# Shaping a minibinder against a HEAT repeat protein

A leucine in a surface loop, with a phenylalanine beside it, is the landmark of this site on a HEAT repeat domain-containing protein from Deferribacterales. The binder is a 94-residue minibinder.

Target sequence: MDIQSIRASLLNDDETERLYAVEDIITLHADELIPDLIAALKKEESRMVKELMVEGLKLLDVSPQFSSVAKFFESSDAFIRNCAIEIFGSKGEDAVPFLTSVMDHSDKEVRKLILDSLVATGSKYCIPALRAALRDKAPNVQITAVEYLGKINDEESLSDILEIFEASNEPMLRISCIETFTHLARREVVDTVLDILGGVTMDSFYKPSVFRMVAECGTKDHLPFLLRFLNNKNTLFFNEISGSILKIMIRDNIDVLPYEYEKYVINGVKDQNLDSDNRITFMGIAYRLCIKSKEEIFEEFAGENDMNVMLAALDKLAGINRERALKIIERRLKVAEGDLKEELLSLKALIAEQ

Starting binder: MITFTIDGDTVTITINGHTVTVTRDDPDDPLSLDDIKDLFGFLIFEVRHIGHLDPEDRDTLKEIYRFLARQAEAAGDDPDATRYLEFLARLILR

In silico complex, binder last:
């Protein structure tokens, strides 16, 4: 097989001839043709040929050509930028020194793609570059570093991430820090985060991330914080707050809430203007509460027209009075058809196995 | 699948199986600034966690973006709302 013939075939007008040329380069391990393959990839329009060229570059020893592959980060074509990430990632730790050496690139979007490539290598030797990127001047690069250090479970960077959270005025960087604290399950930072954000006066932008953090990392001592948001007339984050309360109640074995919130929960179960998922979440809270009317509440909603609400109520009723739940299921099965019948039979079988 | 509906006084958005609803006293009134900011918090949180944003969902998010931009303008051009619009736009176009 002649090298010059393969080189010419990389530019042939016929897609099949270009495919054969790439296959020949791969089969022969023709490292000499790596520069030609890189140039051809940038010009190629066929998806199938592009993908084979990328596979070739992943199989070949492209380390002498890392600087050329890194030029892909500067491309206006998202496919070409992604190719660089895949190629560097396939080289594992061998790519890490080069990728680290080019982190001083002037373009913040290129620096982000270099971090993506470092993580794609799967090497723990990327961690020093990720930690250094916590101090990048561009918030998007900082966000990328925070998120990757969290995903890698780099607990040594926690104090640096907390410093960034305290010092930053960038809401998205702060959110990324909160999400990383949540992922790392760092219970000790919850009160610090709440204090910095202003507790109940915090900007609404942080609310979903904070409610999730409190759900995962909080304790019964955070229930008063969550409950203050439930007295909001128009609470957009109904499900997040209610889910957080339920999670803490289960984790800390809490079966009582202040009376006004018990009433609020029961009214929420009854509110047909709430989405079915919100009503079902409130049923979960009501099930945990130590209230005398609990069985009657779930029996009432076991007759609900909304199938999901009805099934959830029957499930909760079965946890209190199994025999009564089965009796109601049998009654409804006498007239049930289609999906309702199938769901009732499935629930009956599940309850019977308990 | 992302859905966006306005039915009289009620605005409903569903992303990742999570639904939020905001109700106005009068459909002719703009959303309150607090509701606008809460919607931004919800949107940015949910959109960040979508791995692949298909073209149909991208178009729906653009409709939501235009709606919120008009609501923020009607509410008096808060600097934080402007910054949130810019970030949402970047997420939509990624």
């Amino acid at each position: 097989m002649d090298i010059q013939s393969i080189r010419a075939s990389l530019l042939n007008d016929d897609e099949t001839e270009r495919l054969y040329a790439v296959e020949d380069i791969i089969t022969l391990h023709a490292d000499e043709l790596i520069p030609d393959l890189i140039a051809a990839l940038k010009k190629e329009e066929s998806r199938m040929v592009k993908e084979l060229m990328v596979e070739g570059l992943k199989l070949l020893d492209v380390s002498p050509q890392f600087s050329s592959v890194a030029k892909f980060f500067e491309s206006s074509d998202a496919f070409i930028r992604n190719c660089a990430i895949e190629i560097f990632g396939s080289k594992g730790e061998d790519a890490v020194p080069f990728l680290t050496s080019v982190m001083d690139h002037s373009d913040k979007e290129v620096r982000k793609l270099i971090l993506d490539s470092l993580v794609a290598t799967g090497s723990k030797y990327c961690i020093p570059a990720l930690r250094a990127a916590l101090r990048d001047k561009a918030p998007n690069v900082q966000i990328t570093a925070v998120e990757y250090l969290g995903k890698i479970n780099d607990e040594e960077s926690l104090s640096d991430i907390l410093e960034i959270f305290e010092a930053s005025n960038e809401p998205m960087l702060r959110i990324s820090c909160i999400e990383t604290f949540t992922h790392l399950a760092r219970r000790e930072v919850v009160d610090t985060v709440l204090d910095i954000l202003g507790g109940v006066t915090m900007d609404s932008f942080y609310k979903p991330s904070v409610f999730r953090m409190v759900a995962e990392c909080g304790t019964k001592d955070h229930l008063p914080f969550l409950l203050r948001f439930l007295n909001n007339k128009n609470t957009l984050f109904f499900n997040e707050i209610s889910g957080s309360i339920l999670k803490i109640m289960i984790r800390d074995n809490i079966d009582v809430l202040p009376y006004e919130y018990e009433k609020y929960v029961i009214n929420g179960v009854k509110d047909q203007n709430l989405d079915s998922d919100n009503r079902i979440t409130f049923m979960g809270i009501a099930y945990r509460l130590c209230i005398k009317s609990k069985e009657e509440i779930f029996e009432e909603f076991a007759g609900e027209n909304d199938m999901n609400v009805m099934l959830a109520a029957l499930d909760k009723l079965a946890g209190i009075n199994r025999e009564r739940a089965l009796k109601i299921i049998e009654r409804r099965l006498k007239v049930a058809e289609g999906d309702l019948k199938e769901e009732l039979l499935s629930l009956k079988a599940l309850i019977a196995e308990q | 699948m992302i859905t966006f509906t306005i039915d009289g006084d009620t605005v409903t958005i569903t992303i990742n199986g999570h639904t939020v609803t905001v109700t106005r006293d009068d459909p002719d009134d703009p959303l309150s600034l607090d509701d606008i900011k809460d919607l931004f918090g919800f949107l940015i949180f949910e959109v960040r966690h979508i791995g692949h944003l298909d073209p149909e969902d991208r178009d729906t998010l653009k409709e939501i973006y235009r709606f919120l931009a008009r609501q923020a303008e009607a509410a008096g051009d808060d600097p934080d709302a402007t910054r949130y619009l810019e970030f949402l736009a970047r997420l939509i176009l990624r």

All structures and effects described here come from computational predictions of the interface, not from measurements. Each trial makes substitutions in the parent, meaning the best design so far, and is compared with it.

## Around the target's Met172

Problem 1. What does Phe87→Arg do in the binder's third helix?

Solution. Computed binding goes down. Phe87 rests against the target's Met172, a natural pairing of aromatic ring and flexible nonpolar chain. Arginine brings a charge that probably suits this patch poorly. The variant cannot be placed on the target with confidence, so its contacts are unknown, and the parent stays.

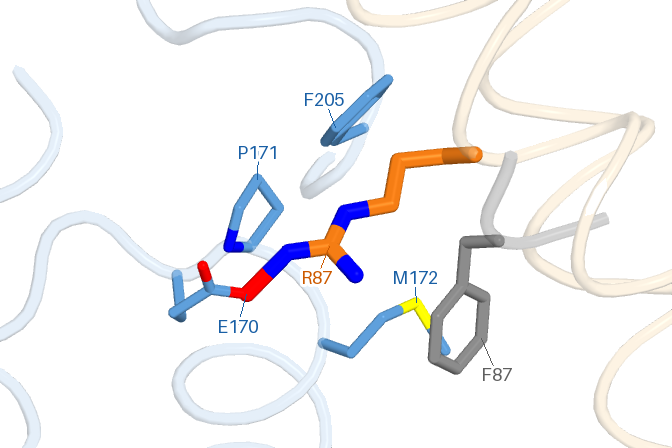
Phe87→Arg near the target's Pro171, Met172 and Phe205, with the old side chain gray, the new one orange and target residues blue. These views use one predicted model apiece and draw its polar contacts as dashes; the text goes by what most predictions agree on, which may be fewer bonds.

Problem 2. How does the binder respond to Ile44→Val in its first helix and Glu73→Asp in its second?

Solution. Computed binding is about the same. Valine, though smaller, keeps isoleucine's contacts with the target's Met172 and Phe205, and neither acid at position 73 touches the target consistently. The binder's Phe87 also picks up the target's Pro171. Both substitutions preserve side-chain chemistry, which may be why they are tolerated, but neither is kept.

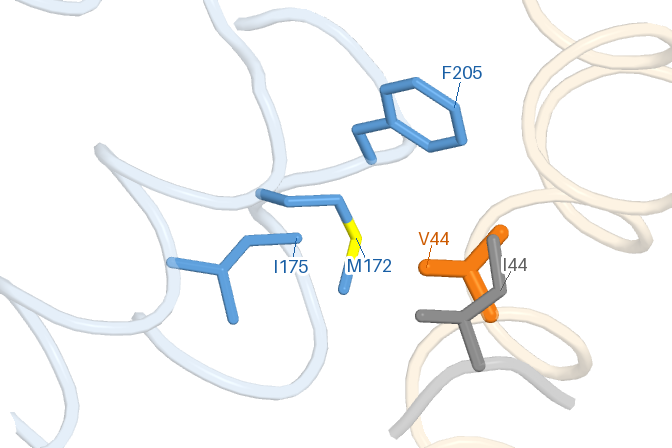
Ile44→Val beside the target's Met172, Ile175 and Phe205.

## The target's Leu236 loop and its surroundings

Problem 3. What follows from Leu39→Gln and Phe42→Ser, both in the first helix?

Solution. The pair gives a predicted loss and is dropped. In the parent, Leu39 leans on the target's Leu236, while Phe42 grazes its Pro208 and Phe237. Polar replacements plausibly cover these oily groups less well, but the modelled complex is unreliable and the two effects cannot be separated.

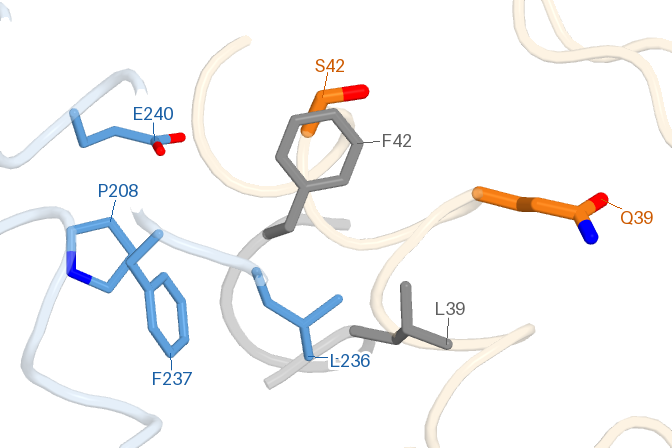
Leu39→Gln and Phe42→Ser near the target's Pro208, Leu236 and Phe237.

Problem 4. What is the effect of Val20→Trp in the third strand?

Solution. This variant is expected to be a weaker binder. Val20 meets the target's Leu236 with a compact, branched side chain. Tryptophan is also hydrophobic but far bulkier, so crowding is a reasonable guess. No trustworthy arrangement emerges to confirm it, and valine stays.

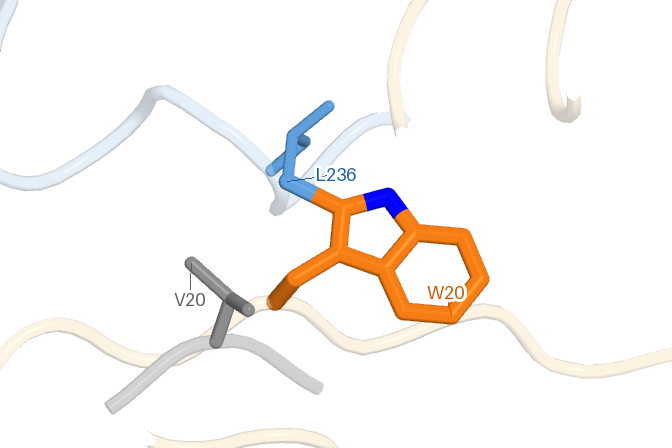
Val20→Trp next to the target's Leu236.

Problem 5. How does Lys37→Arg in the first helix fare?

Solution. Computed binding falls, and lysine is retained. Lys37 only brushes the target's Ser204. Arginine keeps the positive charge but ends in a broader, flatter group. The variant's position on the target is uncertain, and so light an original contact does not explain the result.

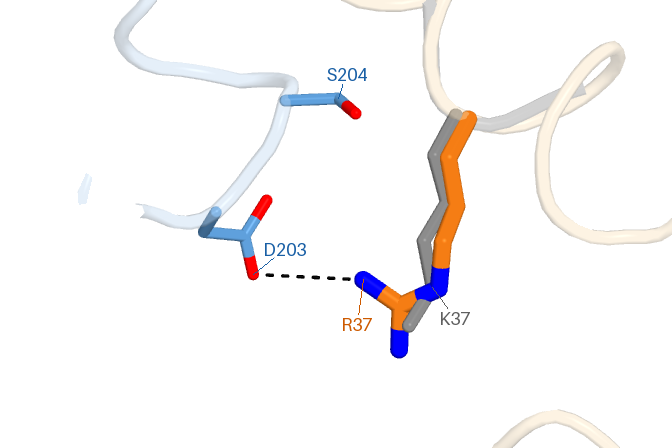
Lys37→Arg near the target's Asp203 and Ser204.

Problem 6. What happens with Val20→Ile in the third strand plus Phe87→Tyr in the third helix?

Solution. The outcome is a predicted loss, so the parent stands. Isoleucine adds a carbon where Val20 meets the target's Leu236, and tyrosine adds a hydroxyl where Phe87 meets its Met172. Both spots may be sensitive to extra bulk or polarity, as the earlier substitutions there suggest. With no dependable model of the complex, either could be responsible.

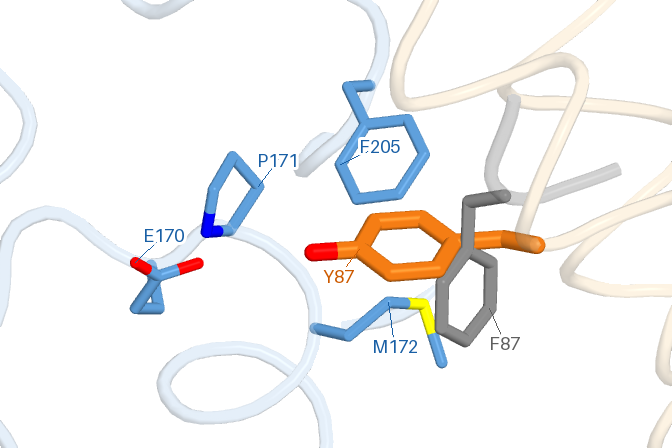
Phe87→Tyr near the target's Glu170, Pro171, Met172 and Phe205.

## Along the target's Pro208 and Arg212, and back to the loop

Problem 7. Where do Asp25→Glu, in a loop, and His49→Tyr, in the first helix, leave the design?

Solution. They leave it a weaker binder in the prediction, and are discarded. Asp25 has no consistent contact with the target, and His49 just reaches the target's Glu179 and Arg212. Tyrosine's larger ring might sit awkwardly by these charges, but the variant's placement is doubtful and the contacts offer no clear cause.

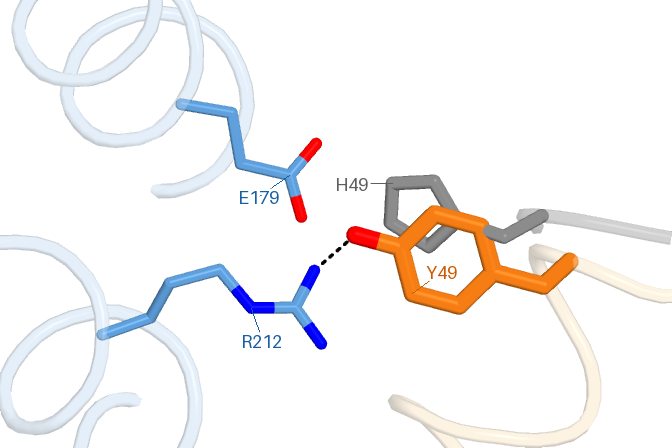
His49→Tyr beside the target's Glu179 and Arg212.

Problem 8. What do Leu39→Ile and Phe42→Asn do in the first helix?

Solution. Computed binding goes down, and neither is carried forward. Isoleucine keeps a nonpolar group at the position facing the target's Leu236, though it branches closer to the backbone. Asparagine removes the ring that skims the target's Pro208 and Phe237. The complex is not reliably modelled, but replacing Phe42 is a feature shared with trial 3.

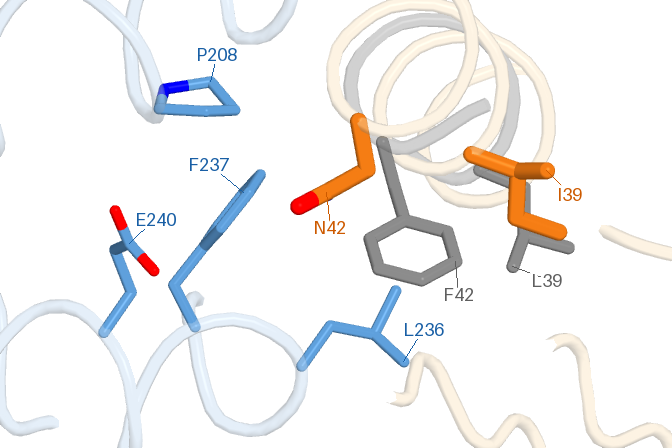
Leu39→Ile and Phe42→Asn near the target's Pro208, Leu236 and Phe237.

Problem 9. What comes of Phe45→Gln in the first helix?

Solution. A predicted loss follows. Phe45 lies against the target's Pro208 and Arg212, and an aromatic face suits both a proline ring and the long arginine side chain. Glutamine presumably cannot supply the same surface. No convincing bound arrangement is found, and phenylalanine remains.

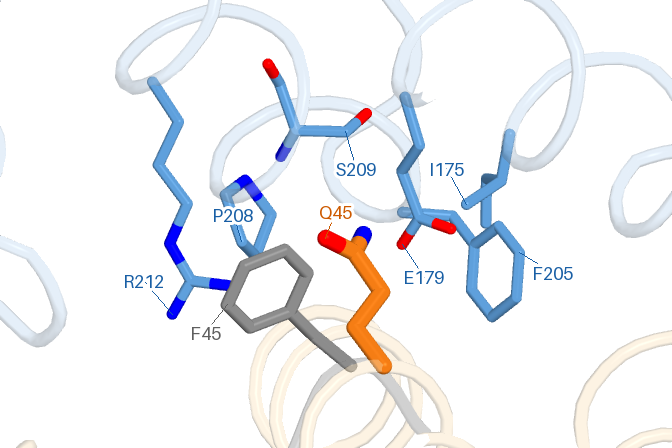
Phe45→Gln among the target's Phe205, Pro208, Ser209 and Arg212.

Problem 10. How do Val22→Ile in the third strand and Phe42→Gly in the first helix affect the design?

Solution. It is expected to bind more weakly, so both are set aside. Val22 touches the target's Leu236, where isoleucine needs more room. Glycine strips away the side chain near the target's Pro208 and Phe237 and tends to destabilize helices. The variant's placement is unclear. Each pair that removes Phe42 has fared worse, although none tests it alone.

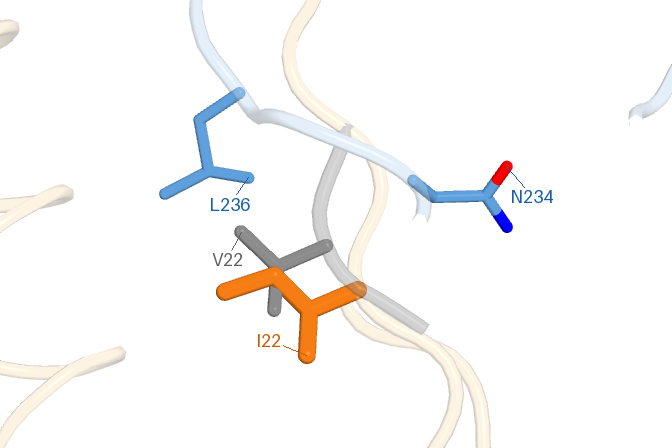
Val22→Ile near the target's Asn234 and Leu236.

Problem 11. What results from Glu46→Arg with His49→Gln, both in the first helix?

Solution. Computed binding drops, and the parent is kept. Glu46 sits near the target's Glu240, so reversing its charge could in principle turn repulsion into attraction. Glutamine replaces the histidine at the edge of the target's Glu179 and Arg212. Yet the prediction settles on no reliable complex, and the parent's contacts do not explain why.

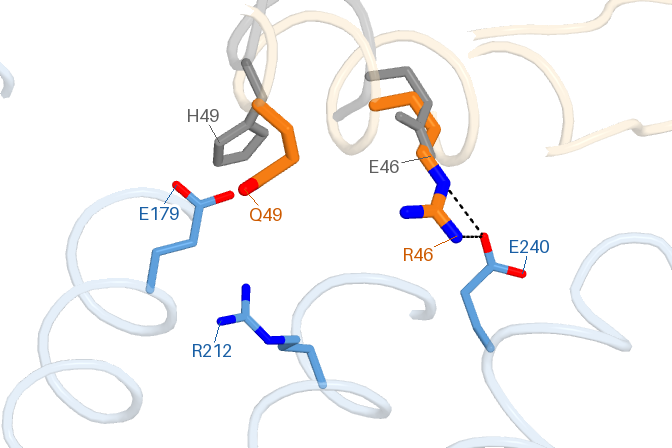
Glu46→Arg and His49→Gln near the target's Glu179, Arg212 and Glu240.

Problem 12. What do Thr23→Asp in the third strand and Phe45→Trp in the first helix produce?

Solution. They produce a predicted loss and are not adopted. Thr23 makes no lasting target contact, but aspartate is generally a poor strand former. Tryptophan keeps an aromatic group at the position facing the target's Pro208 and Arg212, though it may be too large. The uncertain model cannot distinguish these explanations.

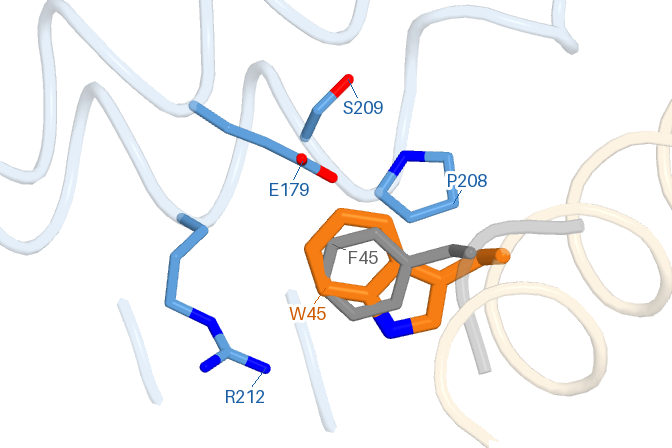
Phe45→Trp near the target's Pro208, Ser209 and Arg212.

Problem 13. How does the first helix take Asp35→Glu with His49→Leu?

Solution. The variant is expected to be a weaker binder, and the parent carries on. Asp35 has no regular partner on the target, and glutamate keeps its charge. Leucine puts an oily group where His49 approaches the target's charged Glu179 and Arg212. That mismatch is a possible cause, but the binder's position is unresolved.

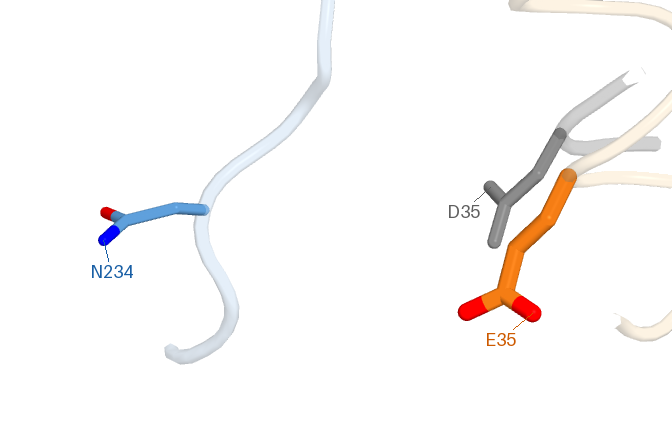
Asp35→Glu near the target's Asn234.

## Between the target's Ser204 and Leu236

Problem 14. What does Gly41→Phe do in the first helix?

Solution. Computed binding goes down, so glycine stays. Gly41 makes glancing contact with the target's Ser204, Phe205 and Pro208. When a residue without a side chain already reaches the target, there is probably little space for a ring. This remains an inference, since the variant yields no credible complex.

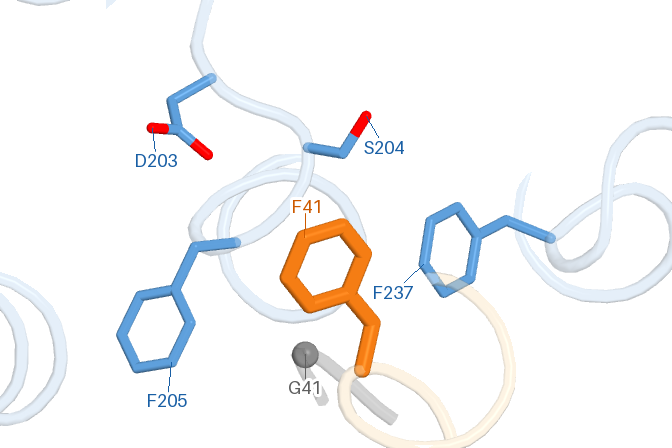
Gly41→Phe facing the target's Asp203, Ser204, Phe205 and Phe237.

Problem 15. What is the effect of Asp35→Leu with His49→Gln in the first helix?

Solution. This is a predicted gain, and the variant becomes the parent. Where Asp35 had no stable contact, Leu35 lightly touches the target's Asn234 and Leu236. Gln49 still grazes the target's Glu179 but no longer its Arg212. Elsewhere, the binder's Phe42 settles against the target's Phe237, and Phe87 against its Pro171.

A nonpolar residue plausibly suits the neighborhood of Leu236 better than an acid does. Neither substitution is tested alone, however, and His49→Gln also appears in the predicted loss of trial 11, so the credit belongs to the pair.

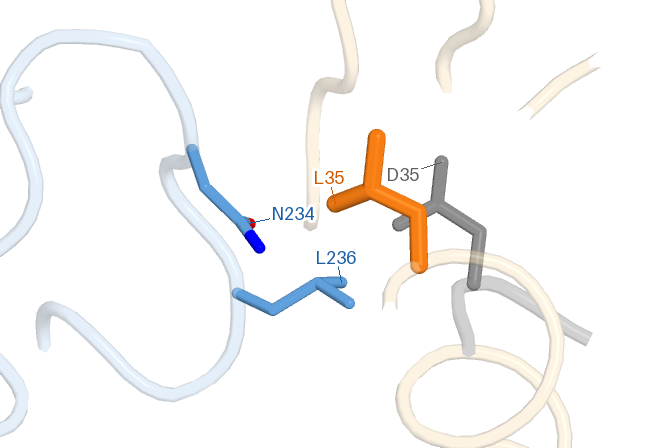
Asp35→Leu beside the target's Asn234 and Leu236.

Problem 16. With Leu35 and Gln49 in place, what does Asp38→Glu do in the first helix?

Solution. Computed binding goes up by a large margin, and the substitution is kept. Asp38 hydrogen-bonds to the target's Ser204, forms a salt bridge with its Lys207 and touches its Leu236 and Phe237. Glu38 retains the salt bridge and those nonpolar contacts, lies along Ser204 and Lys207, and hydrogen-bonds to the backbone of Leu236. The extra carbon apparently lets the same charge reach the loop.

The binder's Asp34 takes over hydrogen bonding to Ser204, and its Lys37 gains contact and a salt bridge with the target's Asp203. The binder's Glu46 is no longer close to the target's like-charged Glu240, while Phe87 loses a contact with the target's Phe205. One small substitution seems to adjust the fit well beyond its own position.

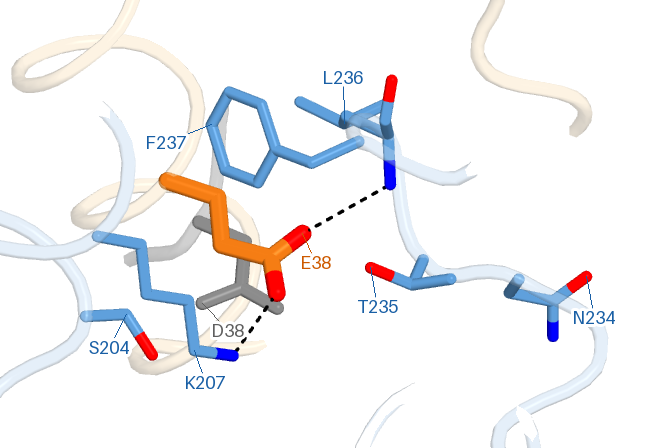
Asp38→Glu among the target's Ser204, Lys207, Leu236 and Phe237.

## The whole interface

The best design combines Asp35→Leu, Asp38→Glu and His49→Gln. It is expected to be a much stronger binder than the start, and its interface is modelled with confidence.

Final binder: MITFTIDGDTVTITINGHTVTVTRDDPDDPLSLDLIKELFGFLIFEVRQIGHLDPEDRDTLKEIYRFLARQAEAAGDDPDATRYLEFLARLILR

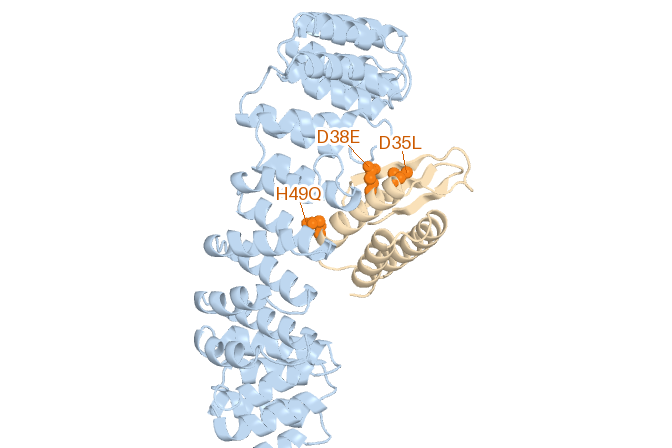
The final complex, with the target pale blue, the binder pale orange and the side chains that differ from the start as orange spheres.

The predictions favor nonpolar cover for the target's Leu236, supplied by the binder's Val20, Leu35 and Leu39, with Phe42 against the neighboring Phe237. At binder position 38 they favor glutamate, an acid long enough to join the target's Lys207 to the backbone of that loop. The binder's Asp34 and Lys37 add polar partners for Ser204 and Asp203.

The target's Pro171, Met172 and Phe205 take aliphatic and aromatic side chains, here the binder's Phe40, Ile44, Tyr84 and Phe87, while its Pro208 and Arg212 suit Phe45. The binder's Arg48 pairs with the target's Glu147 and Glu179, and Arg83 with Glu170, although neither arginine is varied in these trials.

The predictions argue against large rings at binder positions 20 and 41, glutamine at 45 and arginine at 37 or 87. Paired substitutions suggest, less firmly, keeping Phe42 and using glutamine rather than tyrosine or leucine at 49.